The surface this binder covers is a stretch of helix bearing methionines and valines, together with an acidic loop and a few charged neighbours. It belongs to a MarR family DNA-binding transcriptional regulator from Actinomycetes, and the binder is a nanobody. All structures and outcomes here come from evaluating computed interfaces, not from measurement.

Target: MDLATLMFVSYRAMDERVVRVIRDAGYDVTPAQARIAQRIADDGSRLTDLAQSAQVTKQTASLLVAALEREGIVERVPDPEDGRARLIRLTERGRAASVAAMEVVMGVEKEWAEHLGPELTRDLREALVRLREVTDPYA

Starting nanobody: EVKLVESGGGLVQPGGSLRLSCAASGSTFRIYAMGWYRQTPGKQRDLVADIYPDGNTNYGDSVKGRFTISRDNTKNTVYLQMNSLKPEDTAVYYCYGYRLGGVEYWGQGTQVTVSS

Residues are numbered sequentially along each chain, not by an antibody scheme. Every swap is in the nanobody, and each candidate is compared with the best design so far.

## Candidate 1

What happens with S27G in CDR1 and Y52W in CDR2?

Prediction: The pair is expected to hurt. W52 lies against target M102 and M106 just as tyrosine does, and position 27 still only grazes target D42. Elsewhere, binder T28 loses its hydrogen bond to D42, I31 leaves target R95, and D54 shifts from target E103 to M106. The larger ring finds no new partner, though either swap could be responsible.

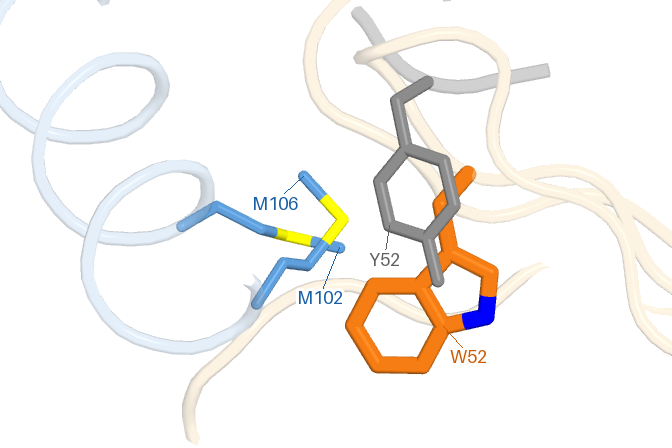
Y52W beside target M102 and M106, with the old side chain gray, the new one orange and target residues blue. Dashes in these pictures mark polar contacts in a single prediction; the text counts only contacts that most of the models share.

## Candidate 2

How do S27T in CDR1 and L100E in CDR3 fare?

Prediction: Binding is predicted to be far weaker, with no reliable pose from which to read new contacts. The original L100 nestles among target Q38, A101, M102 and V105. Burying a charge in that mostly nonpolar spot is a plausible cost, but S27T is not tested separately.

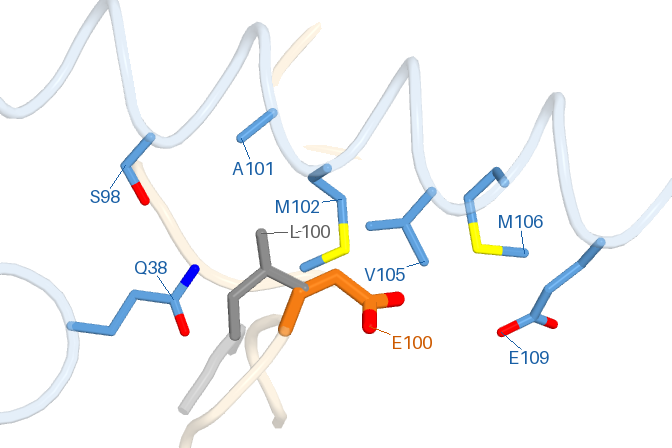
L100E laid onto the earlier design's pose, near target Q38, A101, M102 and V105.

## Candidate 3

What does L100W do on its own?

Prediction: The modelled interaction gets weaker. Tryptophan reaches target M14 and V18 and hydrogen-bonds to Q38, but gives up A101 and M102. CDR1 contacts also rearrange, and T28 loses its hydrogen bond to target D42. The bulky ring probably fits this spot less well than leucine.

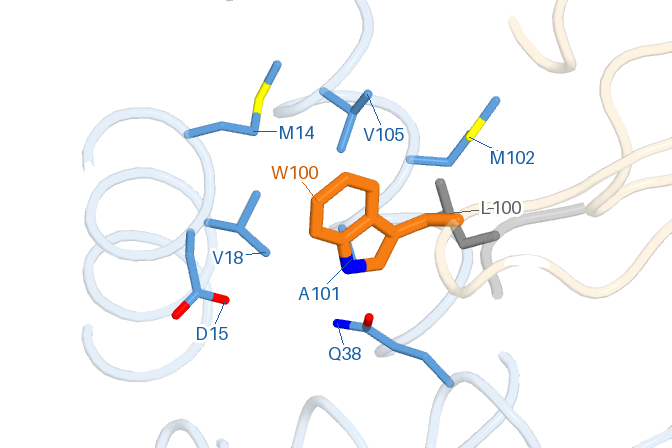
L100W with target M14, V18, Q38, A101, M102 and V105.

## Candidate 4

What about D54F in CDR2?

Prediction: This candidate outperforms the start in silico and is carried forward. Aspartate sits against target E103, negative beside negative. Phenylalanine removes that repulsion and spreads over target M102, E103 and M106, while binder N56 also reaches M106. These gains apparently outweigh the loss of T28's hydrogen bond to target D42.

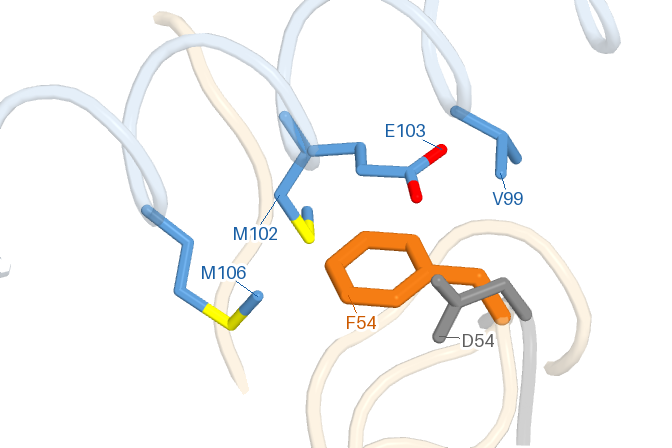
D54F with target V99, M102, E103 and M106.

## Candidate 5

What follows from S27H and R30S, both in CDR1?

Prediction: Together they are predicted to improve binding, and both are kept. R30 forms a salt bridge with target E92 but also lies near the positive target R95. Serine gives up both interactions and only brushes R95 and V99, while H27 lightly touches target D42 and R95. Relief of repulsion may explain the gain, but neither swap can be credited alone.

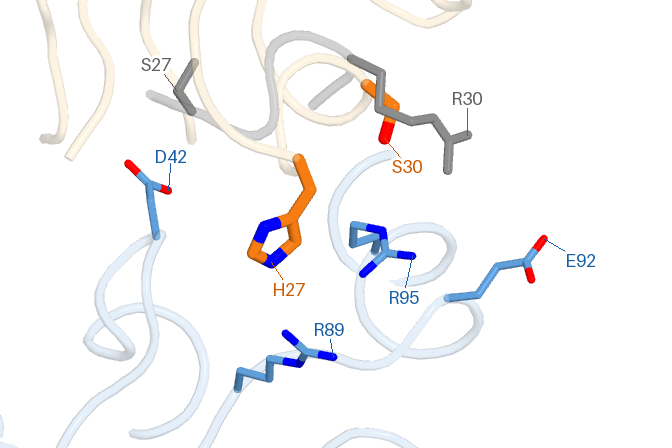
R30S and S27H with target D42, R89, E92 and R95.

## Candidate 6

What is the effect of P53T in CDR2?

Prediction: It is expected to hurt badly, and the complex can no longer be modelled with confidence. Proline rests on target V99 and M102 and restricts its own backbone. Threonine is more polar and allows more movement, so it may disturb both packing and loop shape.

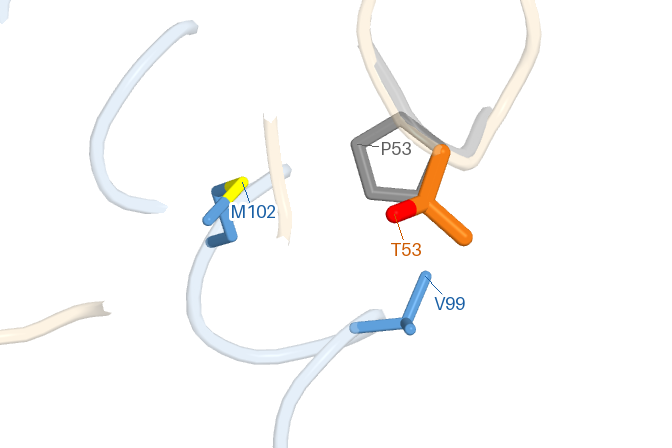
P53T laid onto the earlier design's pose, beside target V99 and M102.

## Candidate 7

Where do F54V and N56G take CDR2?

Prediction: The candidate underperforms in silico. Valine keeps target E103 but misses M102 and M106, and G56 loses asparagine's contact with M106. Binder Y105 also drops a hydrogen bond to target D42. The shorter residues seem to leave the methionines less covered.

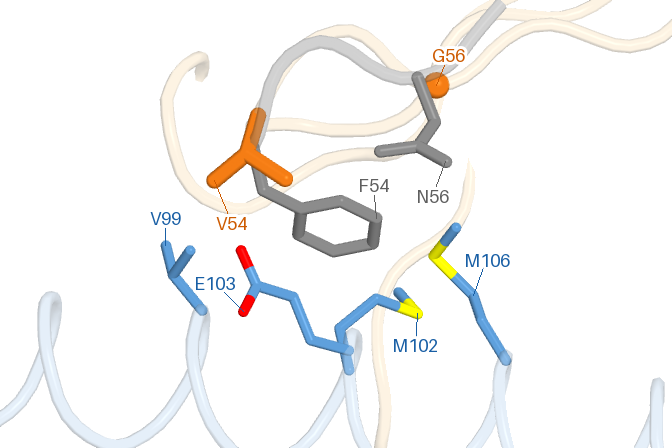
F54V and N56G with target V99, M102, E103 and M106.

## Candidate 8

How does Y52L in CDR2 combine with R99G in CDR3?

Prediction: The modelled interaction gets much weaker. R99 hydrogen-bonds to the backbone of target Q38 and I40 and forms a salt bridge with D42, all of which glycine loses. L52 holds target M106 but not M102. Both swaps strip away contacts, and small gains elsewhere evidently do not compensate.

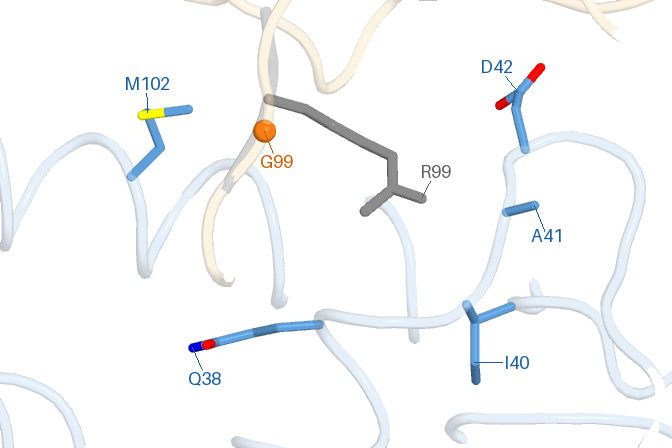
R99G with target Q38, I40, A41, D42 and M102.

## Candidate 9

What does N56I bring to CDR2?

Prediction: Binding is expected to stay about the same, so N56 remains. Isoleucine leans on target M106 just as asparagine does. A greasier side chain with no new partner seems to add little here.

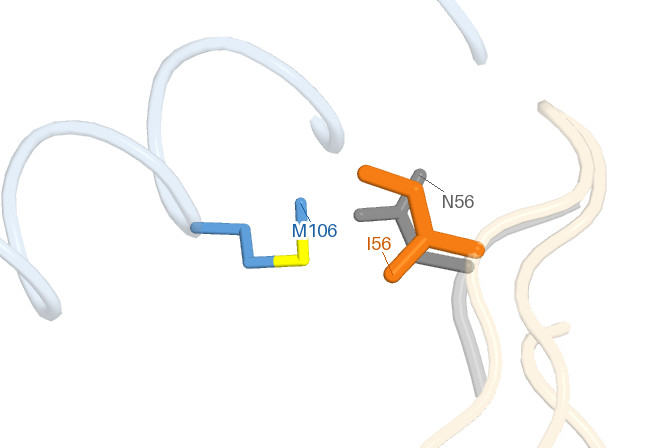
N56I beside target M106.

## Candidate 10

And Y52P, also in CDR2?

Prediction: The swap is predicted to impair binding. Proline touches target M106 but loses M102. Binder N56 also leaves M106, although F54 picks up target V99. Tyrosine's reach across the methionines probably matters, and proline may also reshape the loop.

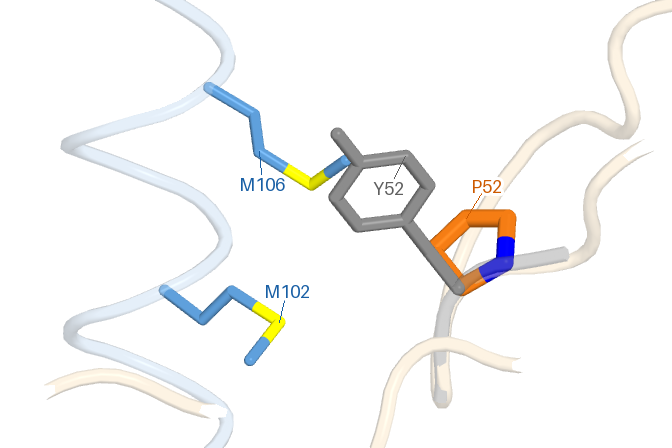
Y52P with target M102 and M106.

## Candidate 11

What comes of F54R in CDR2 with R99H in CDR3?

Prediction: This candidate is predicted to bind much more weakly. R54 meets target V99 and E103, with a backbone hydrogen bond to the latter, but forms no salt bridge and abandons M102 and M106. H99 loses arginine's bonds to target Q38, I40 and D42, and binder Y32 and Y105 also lose their hydrogen bonds to D42. Either swap could account for much of the drop.

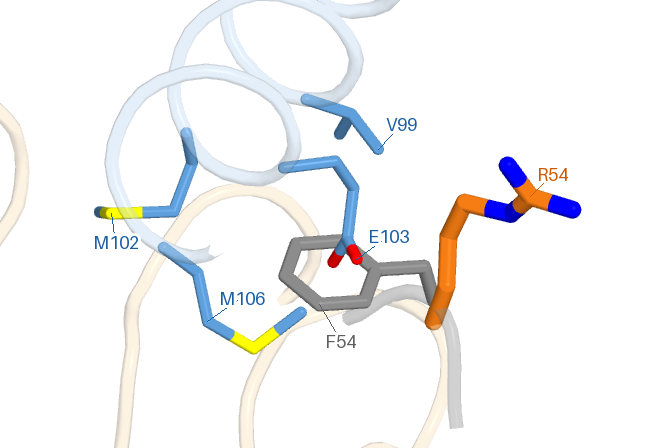
F54R with target V99, M102, E103 and M106.

## Candidate 12

How do L100Q and V103I play out in CDR3?

Prediction: They are expected to hurt. Glutamine touches target Q38 and A101 and hydrogen-bonds to the M102 backbone, but loses leucine's packing on M102 and V105. Binder position 103 hardly meets the target either way, so the polar residue at 100 is the likelier cause.

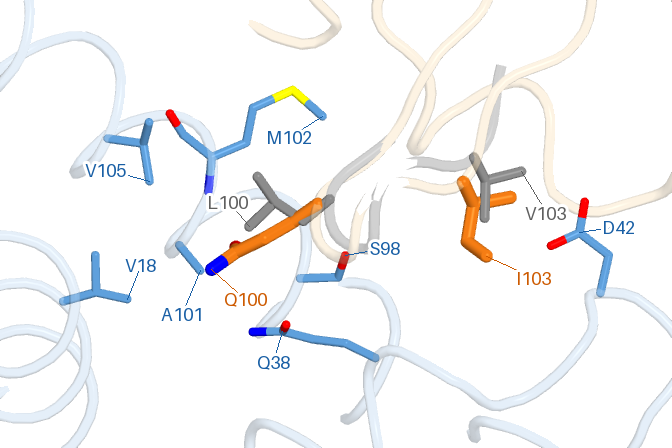
L100Q and V103I with target Q38, D42, A101, M102 and V105.

## Candidate 13

What happens with R99Y alone in CDR3?

Prediction: The modelled interaction gets weaker. Tyrosine lies against target Q38, S98 and M102 and hydrogen-bonds to the S98 backbone, but the salt bridge to D42 and the bonds to the Q38 and I40 backbone disappear. Binder Y32 also leaves D42, although H27 and T28 gain backbone hydrogen bonds to it. Arginine's charged, hydrogen-donating tip appears to suit this loop better than a ring does.

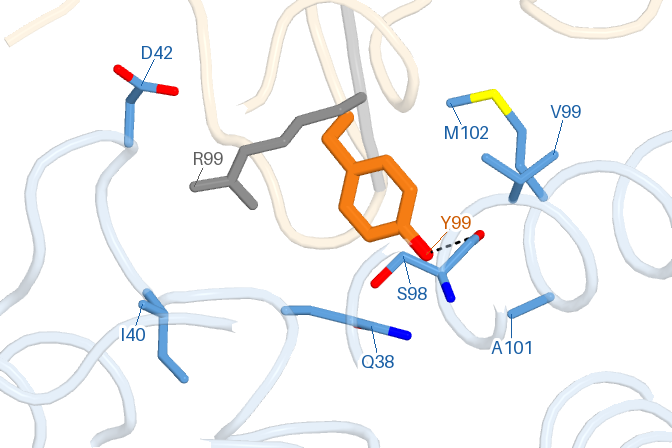
R99Y with target Q38, I40, D42, S98 and M102.

## Candidate 14

What of F54Y in CDR2 together with Y98W in CDR3?

Prediction: The pair is predicted to improve binding and becomes the best design so far. Y98 only skims target M102 at this stage, whereas W98 presses on M102 and M106. Y54 keeps target M102 and E103 and trades M106 for V99, while binder N56 leaves M106. The rings may share the nonpolar surface more effectively, though their separate contributions are unknown.

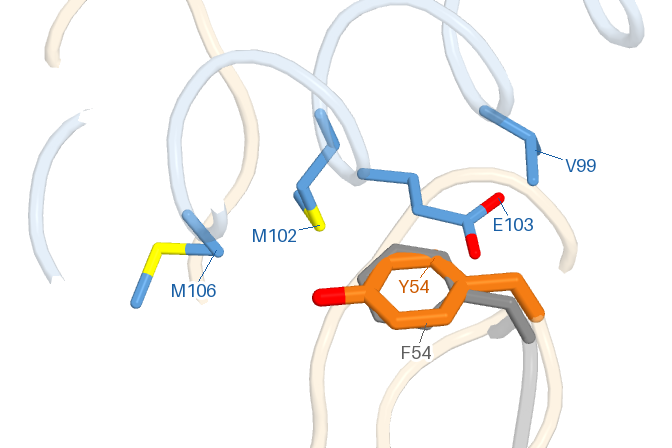
F54Y with target V99, M102, E103 and M106.

## Candidate 15

How does CDR3 respond to R99Y with L100V?

Prediction: The candidate underperforms by a wide margin in silico. Y99 again exchanges arginine's bonds for contacts around target Q38, S98 and M102. V100 reaches only target V105, losing Q38, A101 and M102, and binder V2, T28 and Y32 lose contacts with D42. The drop exceeds that of R99Y alone, suggesting that valine is too short, although the parent design differs.

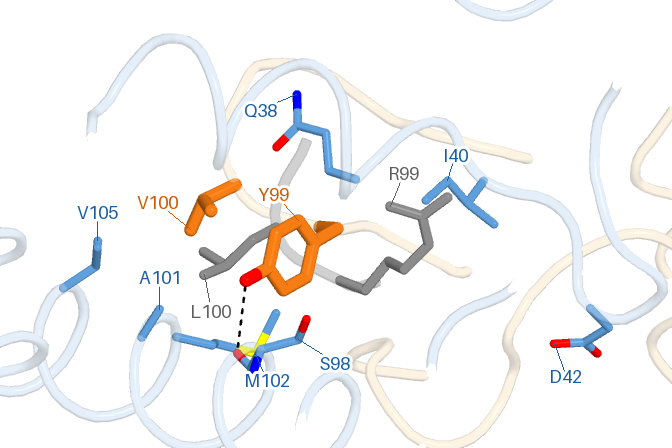
R99Y and L100V with target Q38, I40, D42, S98, A101, M102 and V105.

## What the target wants

The best design overall is candidate 14, which carries S27H, R30S, D54Y and Y98W. It is predicted to bind far more tightly than the start, with a confidently modelled interface.

Final nanobody: EVKLVESGGGLVQPGGSLRLSCAASGHTFSIYAMGWYRQTPGKQRDLVADIYPYGNTNYGDSVKGRFTISRDNTKNTVYLQMNSLKPEDTAVYYCYGWRLGGVEYWGQGTQVTVSS

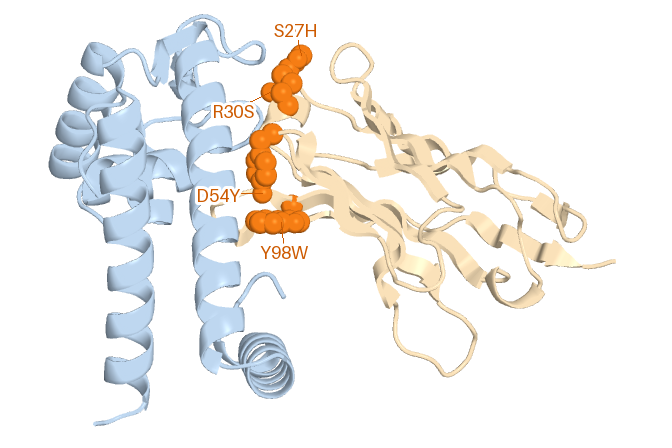
The final complex, with the target pale blue, the binder pale orange and side chains that differ from the start as orange spheres.

On the target helix from V99 to M106, the predictions favor broad nonpolar cover centred on M102. The binder supplies it with tyrosine at 52, proline at 53, an aromatic ring at 54 and, in the best design, tryptophan at 98. At 100 they favor leucine, as candidates with larger, shorter, polar or charged replacements all fare worse.

At the target's Q38 to D42 segment, they favor arginine at binder 99, which engages both backbone and acid. Binder T28, Y32 and Y105 add hydrogen bonds to D42, and binder E104 pairs with target R132.

The predictions argue against an acid facing target E103, against shrinking the side chains that cover the methionines and, more tentatively, against a positive charge beside target R95.